A tryptophan on a loop of nicotinamide N-methyltransferase from Helotiales marks the site considered here, along with a second tryptophan and a tyrosine. Facing them is a helical minibinder of 69 residues. All the structures and binding effects that follow are computed, and none has been measured.

Target sequence: MSRVLTDKIRVEPEFTEPEDYLQTSLSVLFPDDIQNQHGDRDQHIVYTSPTLGEIILELSAPAGEKGRLLFAHYLWNAGLQLAELFEDGDGKRGGRERWEVTGESVLEVGSGTGLAGIVTALMGAKEVVLSDYPDENVLANLRKNVAKNIEANGFGDVTVQGHEWGVLDDQFSIDNKERFTRVIASDCLWMPWQHENLLKSIRWFLKEDGRAWICAGFHTGRELMRGFFEEEKLAAAGLEIESIYERDANGVEREWVTDRGAEDRDAIARKRWLVIAILKRR

Starting binder sequence: MKVTEEEIYAIIEFFYLDFLDDDDDEEENKKRIDELFDLALENIDEFKEVLRKAQNPETIAKYLRKLLQ

Predicted structure:
């Protein structure tokens, strides 16, 4: 099993200049410090699974944007962590059964590139809906990633759907109230004013005995993001925490806490960590 | 429901340091963050619309780069 989260991803095509190699190598050598270096403009991300093969993810950003490499690091934190849990389980936290997807009905909100949801489909989920804001450019990229990685395999029903968090009076929301046994939110916690809307969507779509899988980096800092997990806010939404902890890219785990002092103010230090949580209905 | 200026500043500071910083010294970064914050406030209606649509961090990083042009 991989000891480092980054062992499963790479950027393609690789750099073609010595200076590009040095810049990329420095990023790999110092994962705790995101360098102000720029990668090649026409890159995509490859997630490599010994079981599932290669999953190729196009980015939604326009070609030639200097931030593609930085976005790739961003992707491989939360979504990659969930993909690893779906494939390998979490031996420290109850093993594979807690992250099992076979036969489940899965909704992913804020899908981005769709990595986590795509992996659940390849791992045998009965059906998967990948959703993001109903913007045609965002959804088109998500559909492209699904088609690229799913169409040849003949696995279960995989669809792409626009969904605005907290807006539940559209036909999709009405037809799918409390229908999904699993709801995934990867890197969806960085906007505290959206926490209530996100919780409403999660609760609406989640079947009574279902579970929500939450993974996020501390992008806007622990202070702004911790409110999502406050017991009173969760209870008001009809949800509660079944499990919550923090894990870095090297697999080091620690307890979830609401305040880590100086670390919370240090962007480099906090980038190393993900919160991983399972929510259930109250 | 309503985004505060403190929340806007925290977003801009975080995304600048994560995605836009050219590894300048601490004083230069604060200056650039403050300038980007002012730009966001000058374009507050557009920025709020981007925030409303953003369900992933890439959307914000892309917009903030656009503001710096």
């Amino acid at each position: 099993m991989s000891r480092v989260l980054t062992d499963k991803i790479r950027v393609e095509p690789e750099f073609t200049e010595p200076e590009d190699y040095l810049q990329t190598s420095l990023s790999v050598l110092f994962p705790d410090d995101i360098q102000n270096q720029h990668g090649d403009r026409d890159q995509h991300i490859v997630y490599t699974s010994p079981t599932l093969g290669e999953i190729i993810l196009e980015l939604s950003a326009p070609a030639g944007e200097k931030g593609r490499l930085l976005f790739a690091h961003y992707l491989w934190n939360a979504g990659l962590q969930l993909a690893e849990l779906f494939e390998d389980g979490d031996g420290k936290r109850g093993g594979r059964e807690r992250w099992e997807v076979t036969g489940e009905s899965v909704l992913e909100v804020g899908s981005g590139t769709g990595l986590a949801g795509i992996v659940t489909a390849l791992m045998g989920a009965k059906e998967v809906v990948l959703s993001d804001y109903p913007d045609e450019n965002v959804l088109a990229n998500l559909r492209k990633n699904v088609a690229k990685n799913i169409e040849a395999n003949g696995f279960g029903d995989v669809t792409v759907q626009g969904h605005e968090w907290g807006v539940l009076d559209d036909q999709f929301s009405i037809d799918n109230k409390e229908r999904f046994t699993r709801v995934i939110a990867s890197d969806c916690l960085w906007m505290p004013w959206q926490h209530e809307n996100l919780l409403k969507s999660i609760r609406w779509f989640l079947k009574e005995d279902g579970r929500a899988w939450i993974c996020a980096g501390f992008h806007t800092g622990r202070e702004l993001m911790r409110g999502f997990f406050e017991e009173e806010k969760l209870a008001a939404a009809g949800l509660e925490i079944e499990s919550i902890y923090e894990r870095d890219a090297n697999g080091v785990e620690r307890e979830w806490v609401t305040d880590r002092g100086a670390e919370d103010r240090d962007a480099i230090a906090r980038k190393r960590w993900l919160v991983i949580a399972i929510l259930k209905r109250r | 429901m309503k985004v505060t200026e403190e929340e806007i500043y925290a977003i801009i500071e975080f995304f600048y340091l994560d995605f836009l910083d050219d590894d300048d010294d601490e004083e230069e970064n604060k200056k650039r963050i403050d300038e980007l914050f002012d730009l966001a406030l000058e374009n507050i209606d557009e920025f709020k619309e981007v925030l409303r649509k953003a369900q992933n961090p890439e959307t914000i990083a892309k917009y903030l780069r656009k503001l710096l042009q």

Each trial makes replacements in the best binder so far, called the parent sequence, and is compared with it. Replacements carry forward only when the variant ranks better.

What does I11V do in the binder's first helix, where Ile11 rests against the target's Trp193 and Thr220?

Predicted binding is improved, and Val11 is kept. It retains Trp193 while the binder shifts, bringing its Ala10 against target Thr220 and its Phe14 against target Trp190. The shorter side chain may let the helix settle more comfortably on this aromatic surface.

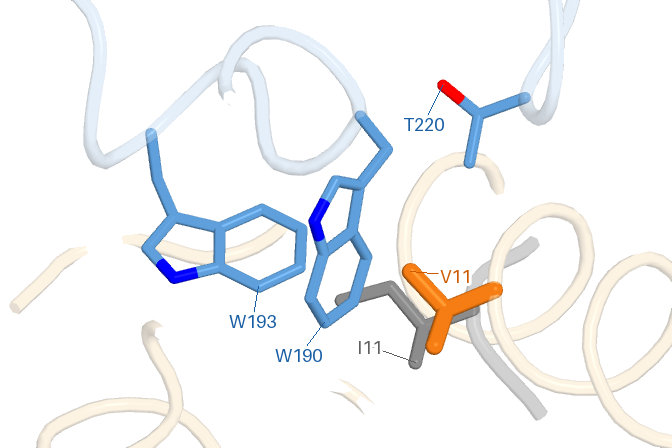
I11V, with the old side chain in gray, the new one in orange, and target residues Trp190, Trp193 and Thr220 in blue. Throughout, dashed lines are the polar contacts of just the one model drawn; only those that persist from model to model count as bonds in the text.

How does Q55R/E58D/R65V fare? The binder's loop residue Gln55 lies against target Asp132, Tyr133 and Trp165 and hydrogen-bonds to the backbone of Tyr133 and His163. In the fourth helix, Glu58 bonds to target Ser60, while Arg65 has no lasting partner.

The variant ranks worse. Arg55 keeps only its packing against Tyr133, Asp58 meets target Leu70 and the Ala72 backbone, and Val65 stays free. Losing the glutamine's hydrogen bonds is a plausible cause, though the trial cannot separate the three replacements.

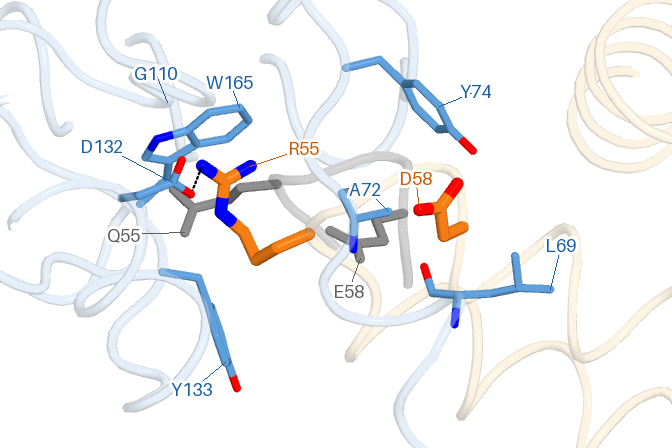
Q55R and E58D, with target residues including Ala72, Asp132, Tyr133 and Trp165.

What follows from V3L, in the binder's opening loop, where Val3 touches target Trp193?

Predicted binding is greatly reduced. Leu3 still reaches Trp193, but binder Glu7 leaves target Pro192 and Trp193, and binder Ala10 leaves Thr220. The longer side chain may prop the start of the first helix away from the target.

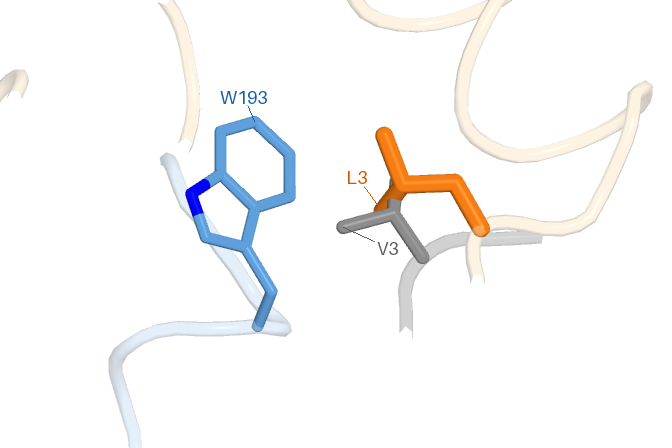
V3L beside target Trp193.

And E58F, which removes the binder glutamate that hydrogen-bonds to target Ser60?

Predicted binding is essentially unchanged, so Glu58 stays. In a shifted pose, the ring lies against target Pro62, Leu69 and Phe71. Nonpolar packing seems to compensate roughly for the lost polar contact.

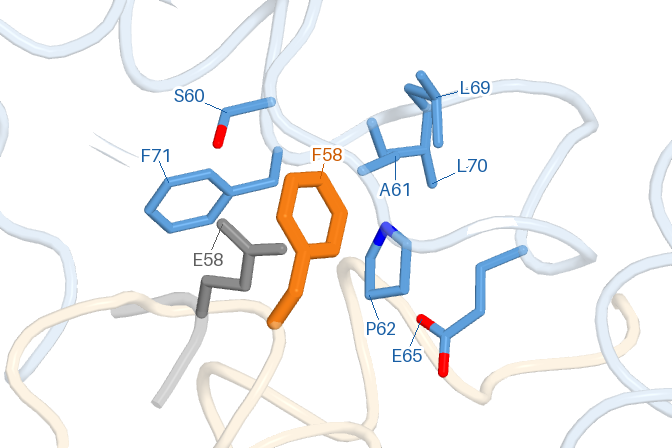
E58F, with target residues including Ser60, Pro62, Leu69 and Phe71.

What happens with N56Q, where the binder's loop residue Asn56 contacts target Val138?

This variant ranks better and becomes the parent sequence. Gln56 hydrogen-bonds to the target backbone at Gly110 and Ser186 and fits against Gly110 and Gly112. Its extra methylene probably lets the amide reach backbone groups that asparagine cannot. The binder also moves, and its Phe14 and Asp18 pick up target Arg270.

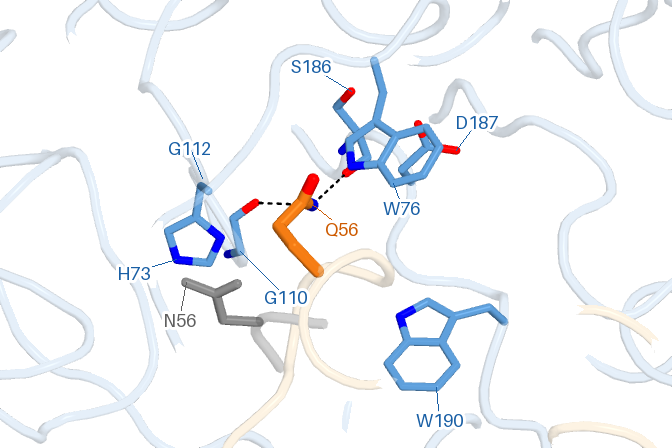
N56Q, with target residues including Gly110, Gly112 and Ser186.

How does the binder respond to I60V, at a fourth-helix isoleucine that leans on target Trp190?

Predicted binding is reduced. Val60 still touches Trp190, but the pose changes and binder Phe14 and Asp18 lose target Arg270. In this parent sequence, the extra methyl group of isoleucine may help set the binder's angle.

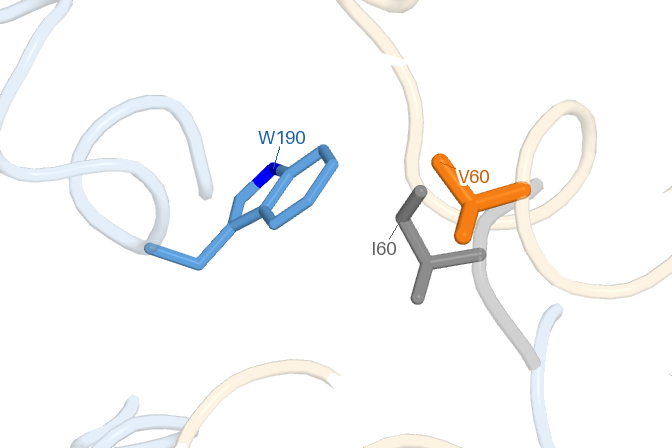
I60V beside target Trp190.

What about D18Y/Q55I/P57H? Binder Asp18, in the first helix, forms a salt bridge with target Arg270 and contacts Lys271. Gln55 bonds to target Gly110, Tyr133, His163 and Trp165, and Pro57 begins the fourth helix against target Trp76, Asp187, Trp190 and His219.

The combination ranks far worse. Tyr18 finds a hydrogen bond to target Asn36, but Ile55 retains only Tyr133 and His57 only Trp190. An isoleucine side chain cannot hydrogen-bond, and histidine may fit poorly where compact proline sat, although the share of each replacement is unknown.

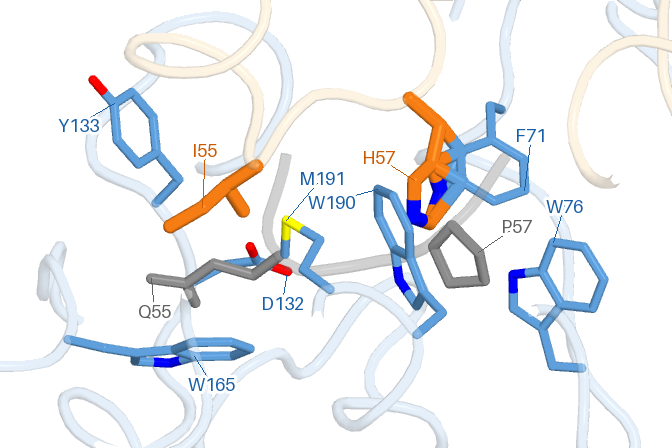
Q55I and P57H, with target residues including Trp76, Tyr133, Trp165 and Trp190.

What is the effect of D21S, at a binder loop aspartate with no stable target contact?

The ranking is about the same, and the parent sequence stands. Ser21 has no partner either, which suggests that the charge here matters little.

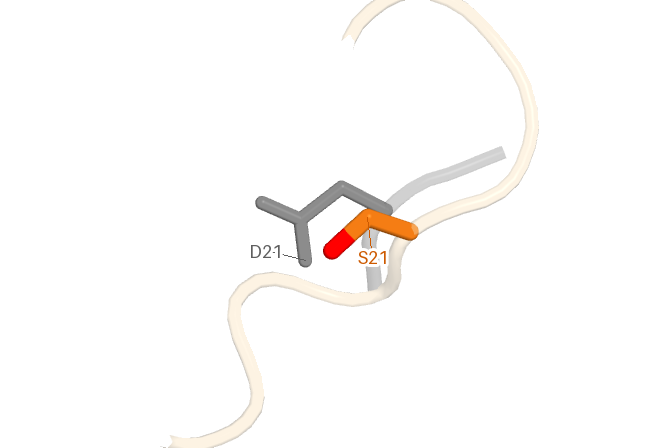
D21S, with no target residue near enough to draw.

What is the effect of D23T, at another aspartate of that loop, also without a stable target contact?

Predicted binding is sharply reduced. Thr23 stays clear of the target, yet the pose shifts, taking binder Phe14 off target Gly221 and Arg270 and breaking the salt bridge of binder Asp18. Contacts at position 23 do not explain the result.

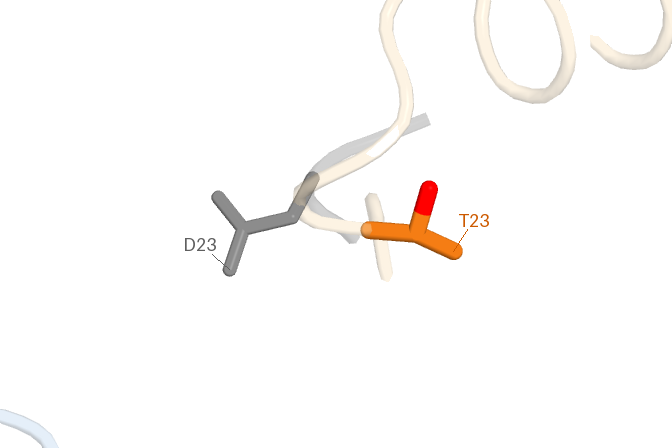
D23T, with no target residue within drawing distance.

Where does K2Y/D18L/E58F rank? Binder Lys2, in the opening loop, grazes target Trp193, and Asp18 pairs with target Arg270. Glu58 now hydrogen-bonds to target His73, Trp76 and the Tyr74 backbone.

It ranks far worse than the parent sequence. Tyr2 remains marginal, Leu18 loses steady contact, and Phe58 only brushes target Phe71. Two acidic side chains give up polar interactions for almost no packing, a likely cost. E58F alone was neutral earlier, but in a different parent sequence where its ring found more to rest on.

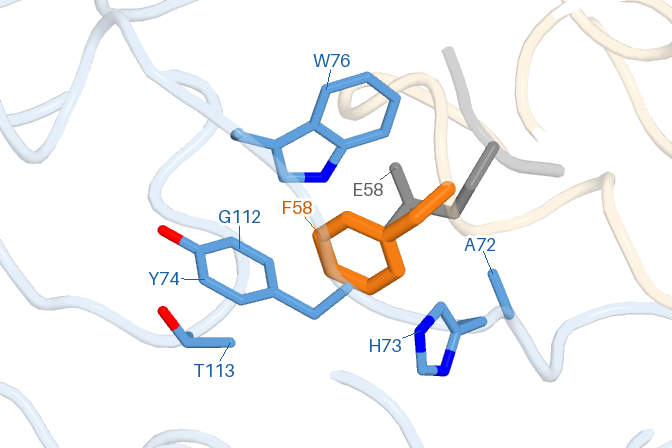
E58F, with target residues including His73, Tyr74 and Trp76.

What comes of F15V/D23T/I60V? In the binder's first helix, Phe15 lies against target Trp190, His219 and Thr220. Asp23 has no partner, and Ile60 touches target Trp190.

Predicted binding is improved, and all three replacements carry forward. Val15 makes no steady contact, Thr23 skims target Lys66, and Val60 keeps Trp190, which binder Val11 now reaches too. Removing the bulky ring may let the binder reseat in a way that suits the other two replacements, each unfavorable alone, but F15V is not tested by itself. The Arg270 contacts disappear here as well, so their loss is not enough to explain the earlier setbacks.

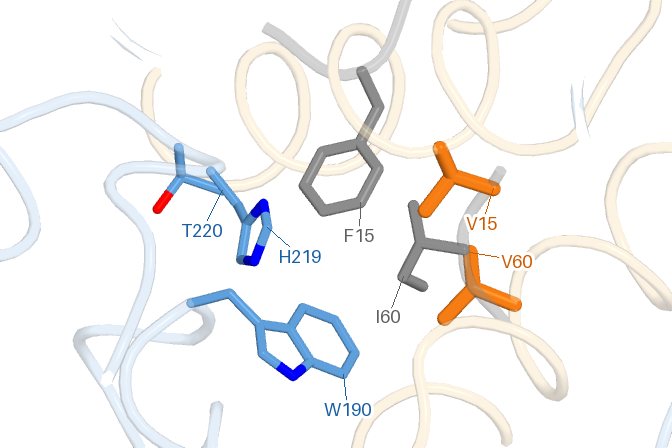
F15V and I60V, with target Trp190, His219 and Thr220.

How does D18S compare, now that binder Asp18 touches target Leu75 and forms a salt bridge with Lys271?

Predicted binding is about unchanged, and Asp18 remains. Ser18 bonds through its backbone to target Gln37, while binder Phe14, Phe19 and Pro57 move onto target Trp76. These gains may offset the missing salt bridge.

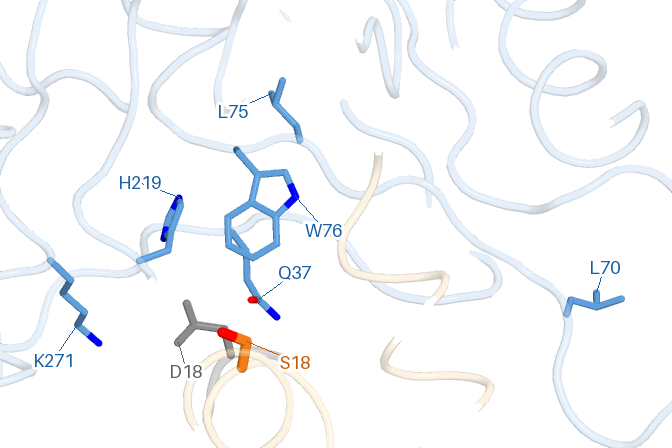
D18S, with target residues including Gln37, Leu75, Trp76 and Lys271.

What does R52K do in the binder's third helix, where Arg52 hydrogen-bonds to target Tyr133 and pairs with Glu164?

The variant ranks level with the parent sequence and is not kept. Lys52 makes only glancing contact with target Tyr133, Glu164 and Gln194. The arginine's bonds apparently add little, as is common for polar contacts that compete with water.

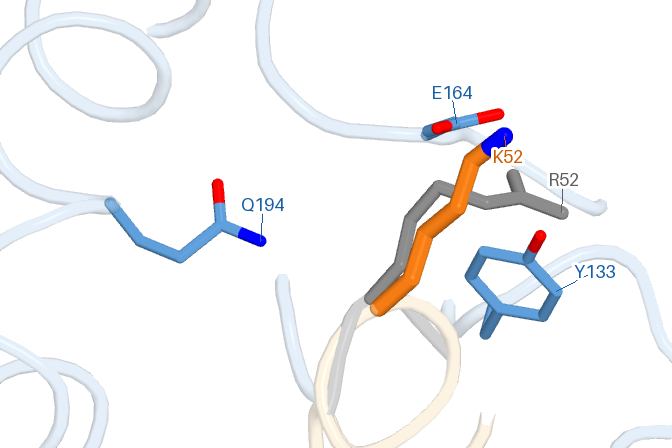
R52K, with target Tyr133, Glu164 and Gln194.

And V11A/L17F/D21S? Binder Val11 sits against target Trp190 and Trp193. Leu17, in the same helix, lightly touches target Leu70, Ala267 and Lys271, and Asp21 just reaches target Gly64 and Glu65.

Predicted binding is effectively unchanged, leaving the parent sequence in place. Ala11 keeps Trp193, Phe17 has no steady partner, and Ser21 grazes target Leu69. Position 11 seems to tolerate a small side chain, though a new bond from the backbone of binder Arg52 to target Gln194 could mask a cost.

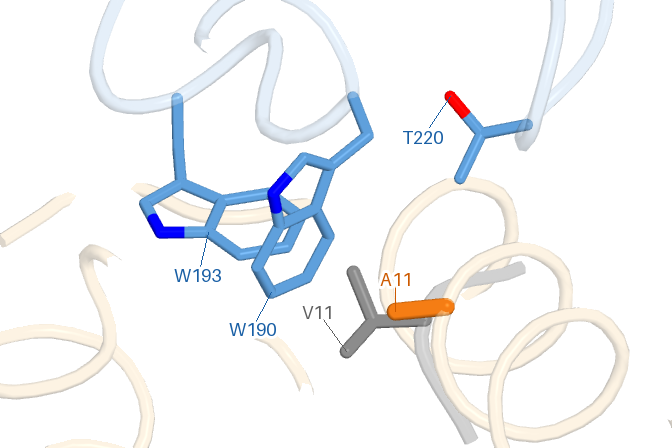
V11A, with target Trp190, Trp193 and Thr220.

How does A54I/Q55N/R65D turn out? The binder's loop residue Ala54 brushes target Trp190 and Met191. Gln55 bonds to target Tyr133, His163 and Trp165, and Arg65 now bonds to the backbone of target Pro62.

Predicted binding is reduced. Ile54 makes only faint contact and Asp65 has no steady partner. Asn55 hydrogen-bonds to target Trp190 instead, while binder Gln56 loses target Gly110 and Gly112. Asparagine may be too short to reproduce the glutamine's bonds, but the other replacements could contribute.

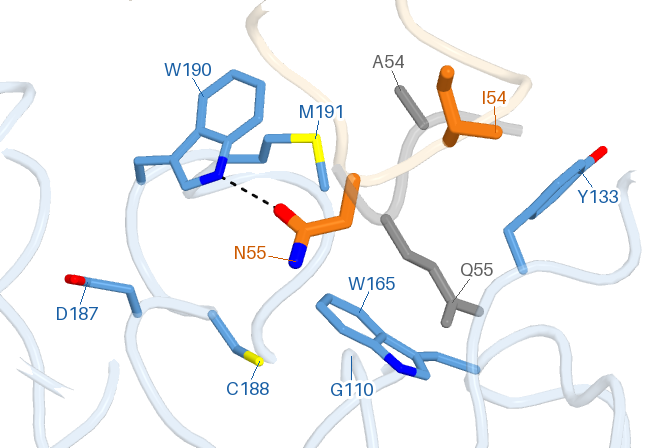
Q55N and A54I, with target residues including Tyr133, Trp165, Trp190 and Met191.

What does R32K change in the binder's second helix, where Arg32 has no regular contact with the target?

The ranking stays about the same, so Arg32 is retained. Lys32 is likewise free of the target and preserves the charge, which probably makes the exchange easy. Binder Asp21 and Asp24 gain salt bridges to target Lys66 without evident benefit.

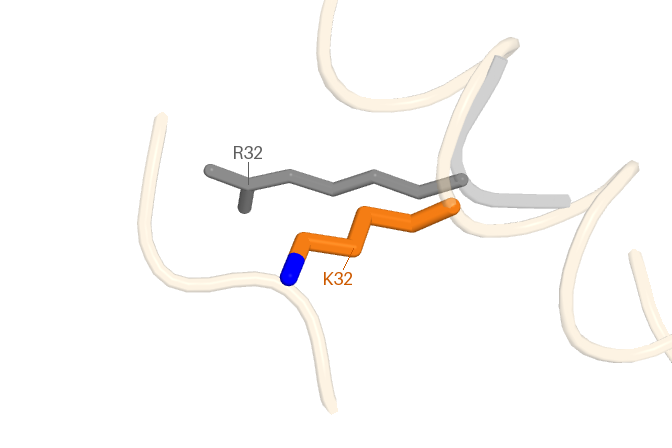
R32K, with no target residue close enough to show.

Which design ranks best overall? It carries I11V/F15V/D23T/N56Q/I60V, ranks far better than the start, and has a confidently predicted interface.

Final binder sequence: MKVTEEEIYAVIEFVYLDFLDDTDDEEENKKRIDELFDLALENIDEFKEVLRKAQQPETVAKYLRKLLQ

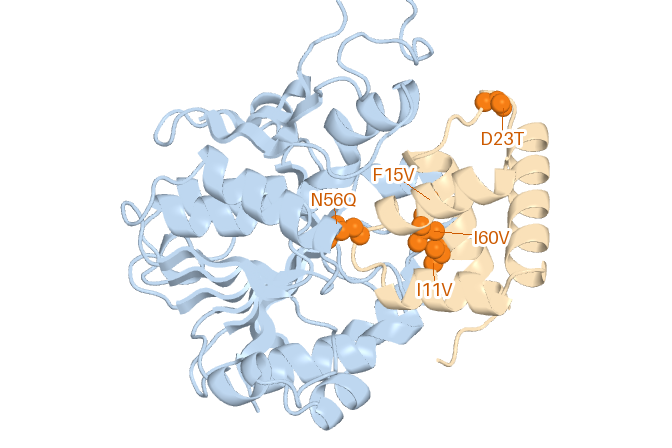
The final complex, with the target in pale blue, the binder in pale orange, and side chains that differ from the start as orange spheres.

What, then, does this target want from a binder? The predictions favor glutamine at binder positions 55 and 56, with amides long enough to bond to the target backbone at Tyr133, His163 and Gly110. They also favor nonpolar cover for the tryptophans: binder Val3, Val11 and Leu51 on target Trp193, and binder Val11, Phe14, Pro57 and Val60 on target Trp190. Valine at 60 and threonine at 23 are favored only in combination with valine at 15. The salt bridges from binder positions 18 and 52 appear individually dispensable.

The predictions argue against enlarging binder Val3 to leucine or returning to isoleucine at 11. Every variant that replaces Gln55 ranks worse, though each has other replacements too, and the variant with hydrophobic residues at both 18 and 58 ranks far worse. Because the modelled binder shifts so readily, a replacement is best judged in the sequence that will carry it.